The target is a bacterial ribonuclease P protein component, from Pseudomonadota: MPGPAADAQTGHRPQGFPIRLRLTRAADFEAVFKQGRRSADRLFTVLYRPSGFEHSRLGMTTSAKRLRTAVARNRVRRQVRESFRQGGIRDLGLDIVVLVRETAATATNADIRSSLAGHWRRLQRDMLPQS

The starting binder is a 124-residue nanobody: DVQLVESGGGLVQPGGSLRLSCAYSGSITNFEFLDWYRQAPGKERELVAGIARVDEPYADSTNYADSVKGRFTISRDSAKNTVYLQMNSLKPEDTAVYYCNAMYVYGIKLGEYWGQGTQVTVSS

The predicted pose of the binder on its target:
């Protein structure tokens, strides 16, 4: 049977993405843009810096030019959020901004997942202590 | 009202050098990110080199694809609104159309702009 993950959401959040995991303030976005490190490919640019919390926070910006419909925007946003939840980065203590590039509009869900997984591996390697 | 124009591409022998220029003009010139991408026939467009503005007094942050580190250098001249890619020790696998890309962030929104591309061909 599924675990009690639904109870973690009774605190007034839609499933799996509570406000504490969201990067929403303009100043927080600007800090990531100005001080963060960058991982980039053709679909996404991912910016990240330490959050000051034990958990990571996720923000997104999108290019309006190619992601013109609500359906296209919601598809890509859902894939980014799902990948963030499952990519092993939630507890790395990072503020993360995903810039959704124009090419993401025509990418398959599989391509999107593969791209984001690669970004998360890079973030993980970058933030792990070397022994 | 934002234009990016690449130049400096051409045909060159292996081991040669080229310098690409991207002149940007229009209503925005203080871009957060200025990047060079390339796309070879039958391949996906890939980041080659990027330059990001950081707060003064620090130097701009640069980033390179592993395949070009030590051979390519990205730089910019803010007075001329131009970003450059110096490409040395060119190899046949560097053959591609090279594109200039600029990103400006305003609030939580992203403006993304592309040039038309310039062909680089490395062949003996």
């Amino acid at each position: 049977m599924p675990g009690p993950a639904a109870d973690a959401q009774t605190g007034h959040r839609p499933q799996g993405f509570p406000i504490r995991l969201r990067l929403t303030r303009a100043a927080d976005f600007e800090a990531v843009f100005k001080q963060g490190r960058r991982s980039a490919d053709r679909l996404f640019t991912v910016l990240y810096r330490p959050s000051g919390f034990e958990h990571s926070r996720l923000g997104m910006t999108t290019s309006a030019k190619r992601l013109r419909t609500a359906v296209a925007r919601n598809r890509v946003r859902r894939q980014v959020r799902e990948s963030f939840r499952q990519g092993g980065i939630r507890d790395l203590g990072l503020d993360i901004v995903v810039l959704v590039r124009e090419t993401a509009a025509t990418a398959t869900n599989a391509d999107i997942r593969s791209s984001l997984a690669g970004h998360w591996r890079r973030l993980q390697r970058d933030m792990l202590p070397q022994s | 009202d934002v234009q990016l124009v690449e130049s400096g591409g051409g045909l060159v022998q292996p081991g040669g050098s080229l310098r690409l220029s991207c002149a940007y003009s229009g209503s925005i010139t203080n871009f957060e990110f200025l990047d060079w991408y390339r796309q070879a026939p039958g391949k996906e467009r890939e980041l080659v080199a990027g330059i990001a503005r950081v707060d003064e007094p620090y130097a701009d942050s640069t980033n390179y694809a592993d395949s070009v580190k030590g051979r390519f250098t990205i730089s910019r001249d803010s007075a001329k609104n131009t970003v450059y890619l110096q490409m040395n020790s060119l190899k046949p696998e560097d053959t591609a159309v090279y594109y200039c890309n600029a990103m400006y962030v305003y609030g939580i929104k992203l403006g993304e702009y592309w040039g038309q591309g310039t062909q680089v061909t490395v062949s003996s």

The site mixes hydrophobic side chains with arginines. The target's Phe29, Phe33, Leu47 and Leu99 meet the binder's own Phe33 in CDR1 and its Val105, Ile108 and Leu110 in CDR3. Target Arg38, Arg42 and Arg101 form salt bridges with binder Asp35, Glu44 and Glu112, respectively. Numbering is sequential along each chain, with no antibody scheme applied.

All structures and binding effects here come from computation rather than measurement.

## Mutant 1: G107A and L110I

With G107A and L110I, both in CDR3, predicted binding is essentially unchanged. Ala107 only grazes target Phe33, as the glycine did. Ile110 keeps leucine's contact with target Leu99 and also reaches Thr62, a conservative swap with no evident benefit in this pairing. The starting design remains the running best.

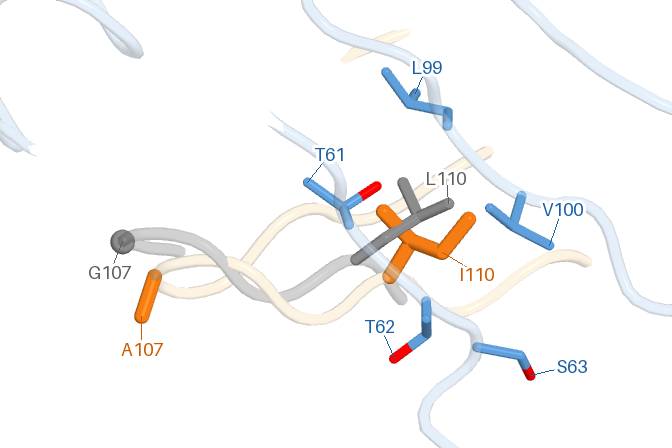
L110I and G107A beside target Thr62 and Leu99, with old side chains gray, new ones orange and target residues blue. Throughout, dashed lines are the polar contacts of just the one model drawn; only those that persist from model to model count as bonds in the text.

## Mutant 2: D55T and L110R

Combining D55T in CDR2 with L110R gives a large predicted loss. Binder Asp55 originally rests against target Lys34, and Leu110 against target Leu99. The mutant cannot be placed reliably, so its contacts are unknown. An arginine may be unwelcome beside a leucine in an already positive site.

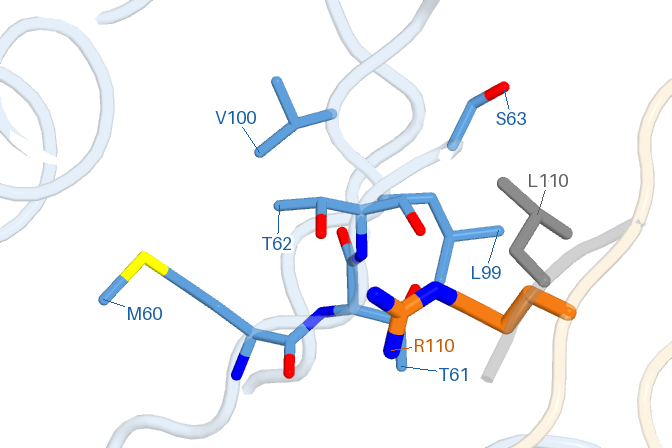
L110R, overlaid on the earlier pose, near target Met60, Thr62 and Leu99.

## Mutant 3: D55E and L110R

D55E with L110R scores far below the running best, again without a dependable structure. Glutamate preserves the negative charge that sat beside target Lys34, yet the result is similar. Suspicion therefore falls on the shared Arg110, although it is never tested alone.

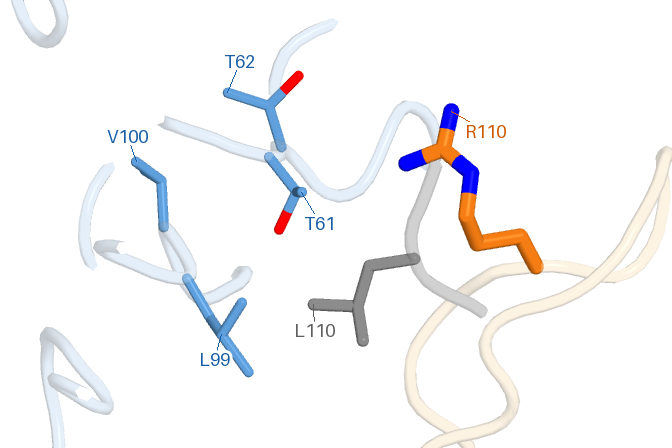
L110R on the earlier pose, with target Thr61, Thr62, Leu99 and Val100.

## Mutant 4: F33Q and M103D

F33Q in CDR1 and M103D in CDR3 are together expected to hurt. The binder's Phe33 lies against target Arg38, Leu47 and Leu99, and its Met103 against target Arg101. Aspartate might seem a natural partner for that arginine, but no clear binding arrangement emerges. Making both side chains polar may sacrifice useful packing.

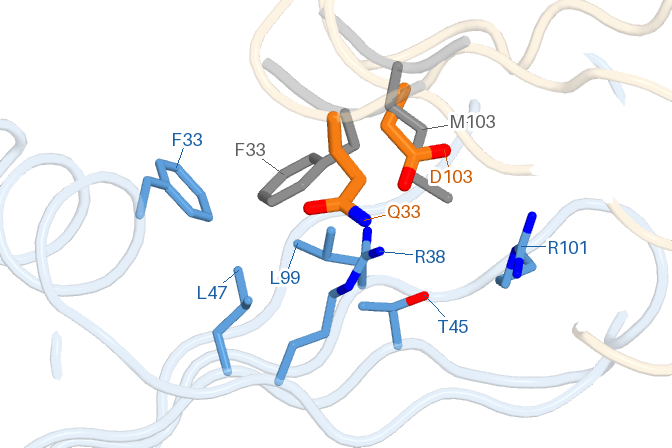
F33Q and M103D, superimposed on the earlier pose, among target Arg38, Leu47, Leu99 and Arg101.

## Mutant 5: D55K and M103S

The mutant carrying D55K and M103S is predicted to bind worse. Lysine reverses the charge next to target Lys34, while serine removes most of the side chain that leaned on target Arg101. Either could be costly, and the new geometry is too uncertain to separate them.

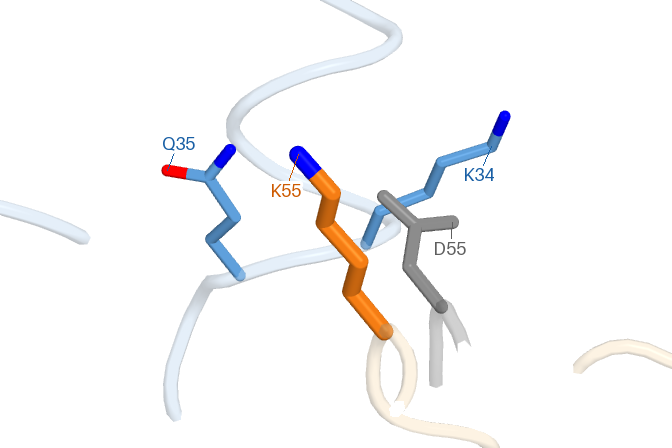
D55K with target Lys34 and Gln35.

## Mutant 6: F33S and G107S

F33S plus G107S scores about level with the running best, and neither is kept. Binder Ser33 gives up the ring's packing and only brushes target Arg101, while Ser107 skims target Glu30 and Phe33.

The nanobody also moves. Its Asp35 and Glu44 lose their salt bridges and Tyr37 its hydrogen bond, but binder Glu32 now pairs with target Arg38, and binder Arg45 with target Glu102. These new bridges may offset the losses.

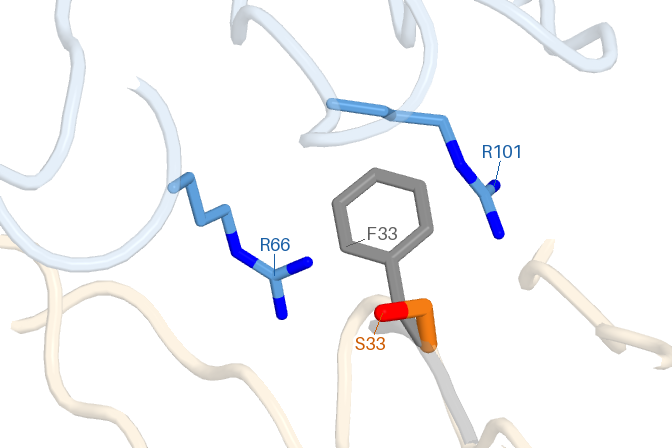
F33S near target Arg66 and Arg101, with the old binder laid onto the new pose.

## Mutant 7: D35E and G107A

After D35E in CDR1 and G107A, predicted binding is reduced. No trustworthy pose shows whether Glu35 retains aspartate's salt bridge to target Arg38. Since Ala107 is tolerated in mutant 1, the longer acid is the likelier cause, suggesting that reach matters here as well as charge.

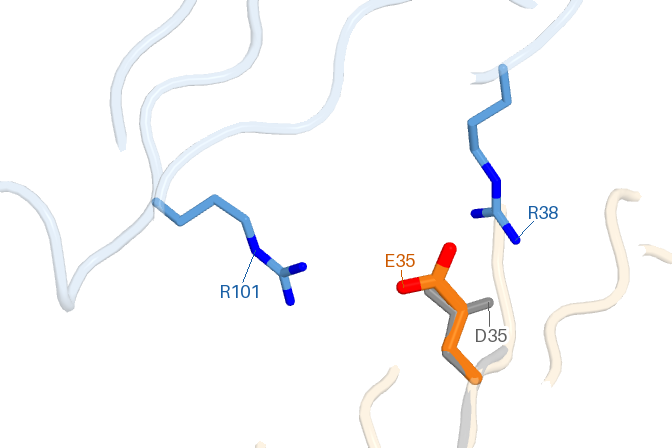
D35E, placed on the earlier pose, beside target Arg38 and Arg101.

## Mutant 8: I51V and K109R

I51V in CDR2 and K109R in CDR3 bring a predicted gain. Val51, like isoleucine, makes only glancing contact with target Arg38. Lys109 had no consistent partner, whereas Arg109 settles against target Ala64, despite the like charge of target Arg73 nearby.

Next door, binder Leu110 now makes backbone hydrogen bonds with target Thr62 and Ala64. A closer CDR3 fit could explain the gain, though neither mutation is isolated. Both enter the running best.

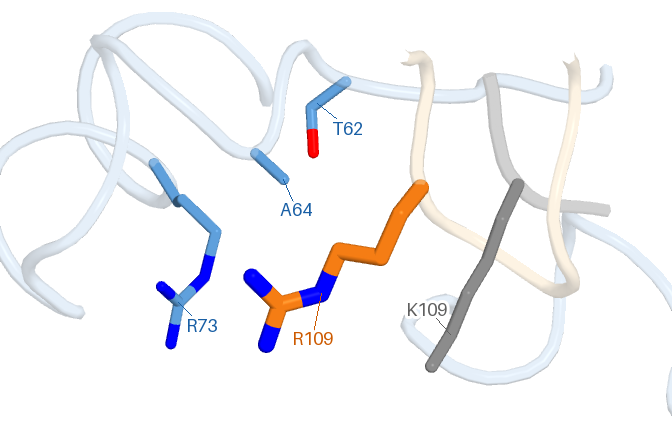
K109R with target Thr62, Ala64 and Arg73.

## Mutant 9: F33K and L110M

F33K with L110M scores far below the new running best. There, binder Phe33 contacts target Phe33, Leu47 and Leu99, and binder Leu110 sits against target Thr62 and Leu99. The mutant's contacts are unresolved, but lysine plausibly suits that hydrophobic patch poorly, and the more flexible methionine may contribute.

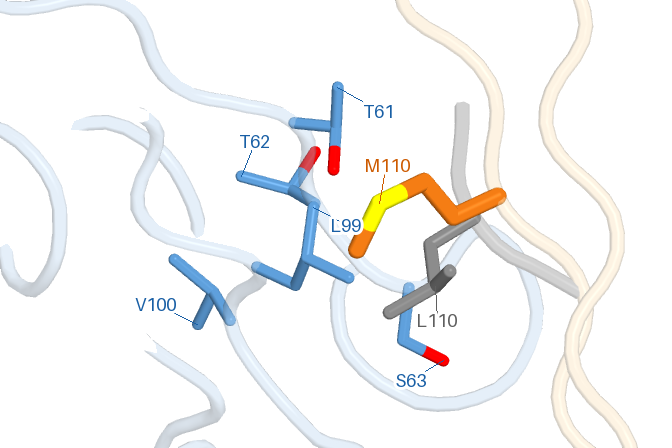
L110M, overlaid on the earlier pose, near target Thr62, Ser63 and Leu99.

## Mutant 10: V105S and I108F

The CDR3 mutations V105S and I108F produce a predicted loss. Ser105 still meets target Phe33, though with less nonpolar surface than valine. As the pose changes, position 108 trades target Pro4 and Asp7 for Thr24, Arg25, Ala26 and Phe29, and its backbone hydrogen bond moves from target Thr62 to Thr61.

Binder Glu44 gains packing against target Arg42, but binder Phe33 and Tyr37 lose theirs against target Leu99 and Arg101. The new contacts apparently do not repay what is given up.

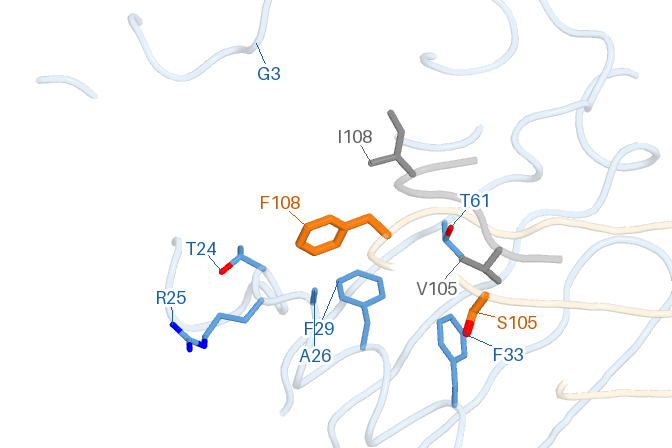
I108F and V105S among target Thr24, Arg25, Ala26, Phe29 and Phe33.

## Mutant 11: F33L and L110I

F33L and L110I are expected to hurt greatly. Both positions stay hydrophobic, yet no reliable complex shows their packing around target Leu99 surviving. Ile110 is tolerated in mutant 1, which hints at the lost ring. However, the running best has changed since then, and mutant 6 manages without that ring, so the cause stays open.

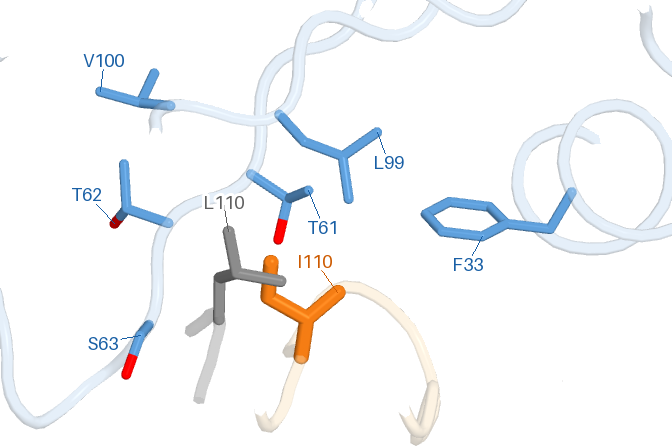
L110I with target Phe33, Thr62 and Leu99.

## Mutant 12: G50S and L110V

With G50S in CDR2 and L110V, predicted binding is sharply reduced. Serine adds a side chain where glycine just grazed target Arg38, and valine shortens the one that reached target Thr62 and Leu99. Crowding and lost packing are both possible, but the modelled pose is too doubtful to confirm either.

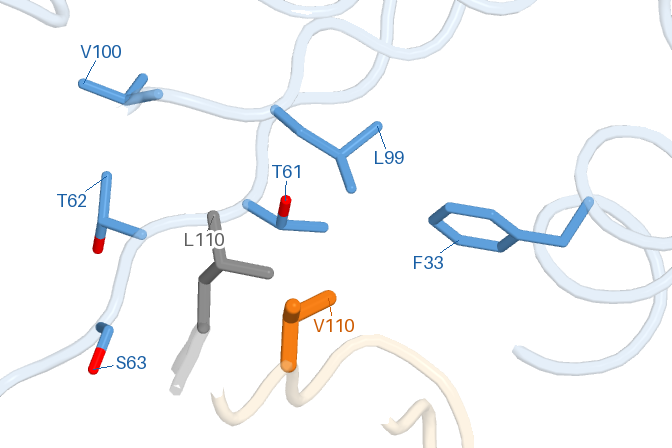
L110V beside target Thr62, Leu99 and Val100.

## Mutant 13: L110Y and E112Q

Pairing L110Y with E112Q in CDR3 leads to a large predicted loss. Binder Glu112 forms a salt bridge with target Arg101 and a hydrogen bond to the backbone of target Glu102. Glutamine lacks the charge for that bridge, while tyrosine brings extra bulk to leucine's place by target Leu99. Without a credible pose, this mutant alone cannot tell us which matters.

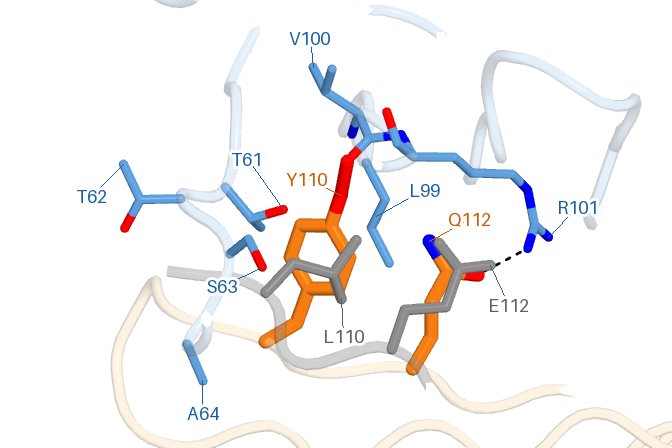
L110Y and E112Q near target Thr62, Ala64, Leu99 and Arg101.

## Mutant 14: E56N and L110Y

E56N in CDR2 with L110Y scores far above the running best, and both are carried forward. Tyr110 lies along target Thr61, Thr62, Ser63 and Leu99. It keeps leucine's backbone hydrogen bond with Ala64, drops that with Thr62 and gains a hydrogen bond to the backbone of target Val100. Asn56 lightly touches target Lys34, Gln35 and Gly36, where glutamate had no lasting contact.

The nanobody shifts, bringing its Ile108 onto target Ala26 and Phe29 while its Phe33 leaves target Phe33 and Leu99. Tyrosine's ability to both pack and hydrogen bond may suit this spot, though Asn56 could share the credit. The contrast with mutant 13 suggests that E112Q is the liability there.

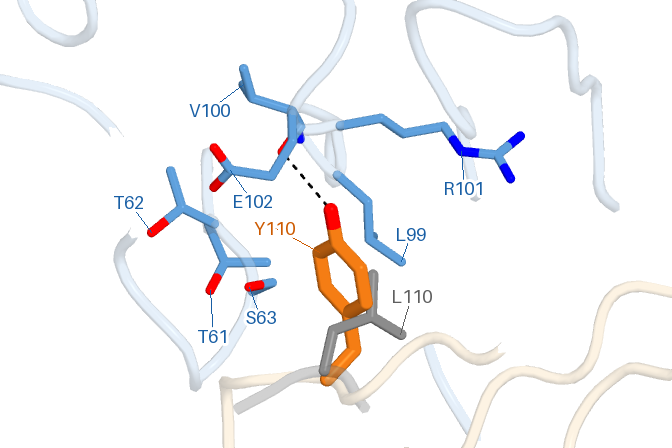
L110Y among target Thr61, Thr62, Ser63, Leu99 and Val100, with the old binder laid onto the new pose.

## Mutant 15: A52N and V105L

Adding A52N in CDR2 and V105L in CDR3 improves predicted binding, and this mutant becomes the running best. Ala52 had no regular partner, but Asn52 hydrogen bonds to target Arg38. Leu105 keeps valine's contact with target Phe33 using a larger hydrophobic side chain.

More of CDR2 engages too. Binder Asn56 rests on target Gln35 and hydrogen bonds to the Gly36 backbone, while binder Tyr58 makes a backbone hydrogen bond to target Arg37. The gain could come from either loop or both.

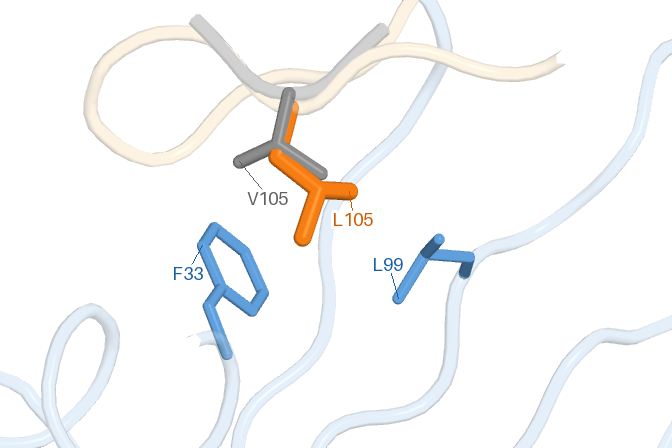
V105L with target Phe33 and Leu99.

## What the target wants

The best design overall is mutant 15, which carries I51V, A52N, E56N, V105L, K109R and L110Y and is predicted to bind far better than the start: DVQLVESGGGLVQPGGSLRLSCAYSGSITNFEFLDWYRQAPGKERELVAGVNRVDNPYADSTNYADSVKGRFTISRDSAKNTVYLQMNSLKPEDTAVYYCNAMYLYGIRYGEYWGQGTQVTVSS

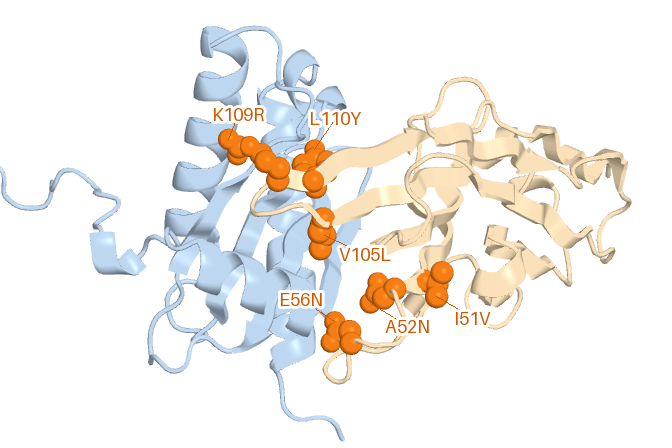
The final complex, with the target pale blue, the binder pale orange and side chains that differ from the start as orange spheres.

Because the mutations come in pairs, preferences at single positions are inferences. In CDR3, the predictions favor aliphatic side chains at 105 and 108, covering target Phe33, Ala26 and Phe29. They favor tyrosine at 110, between target Leu99 and the Thr62 to Ala64 loop, with arginine beside it at 109.

Around this core, they favor acidic and polar partners for the target's arginines: binder Asp35 and Asn52 for Arg38, Glu44 for Arg42, and Glu112, Tyr37 and Asn101 for Arg101. The neutral amide of binder Asn56, together with Tyr58, extends the interface along target Gln35 to Arg37.

The changes to avoid in the binder are those that accompany predicted losses: arginine, methionine or valine at 110, a longer acid at 35, loss of the charge at 112, small polar residues at 103 or 105, and phenylalanine at 108. Binder Phe33 is also best kept, since the only mutant that replaces it without a predicted loss adopts a different pose.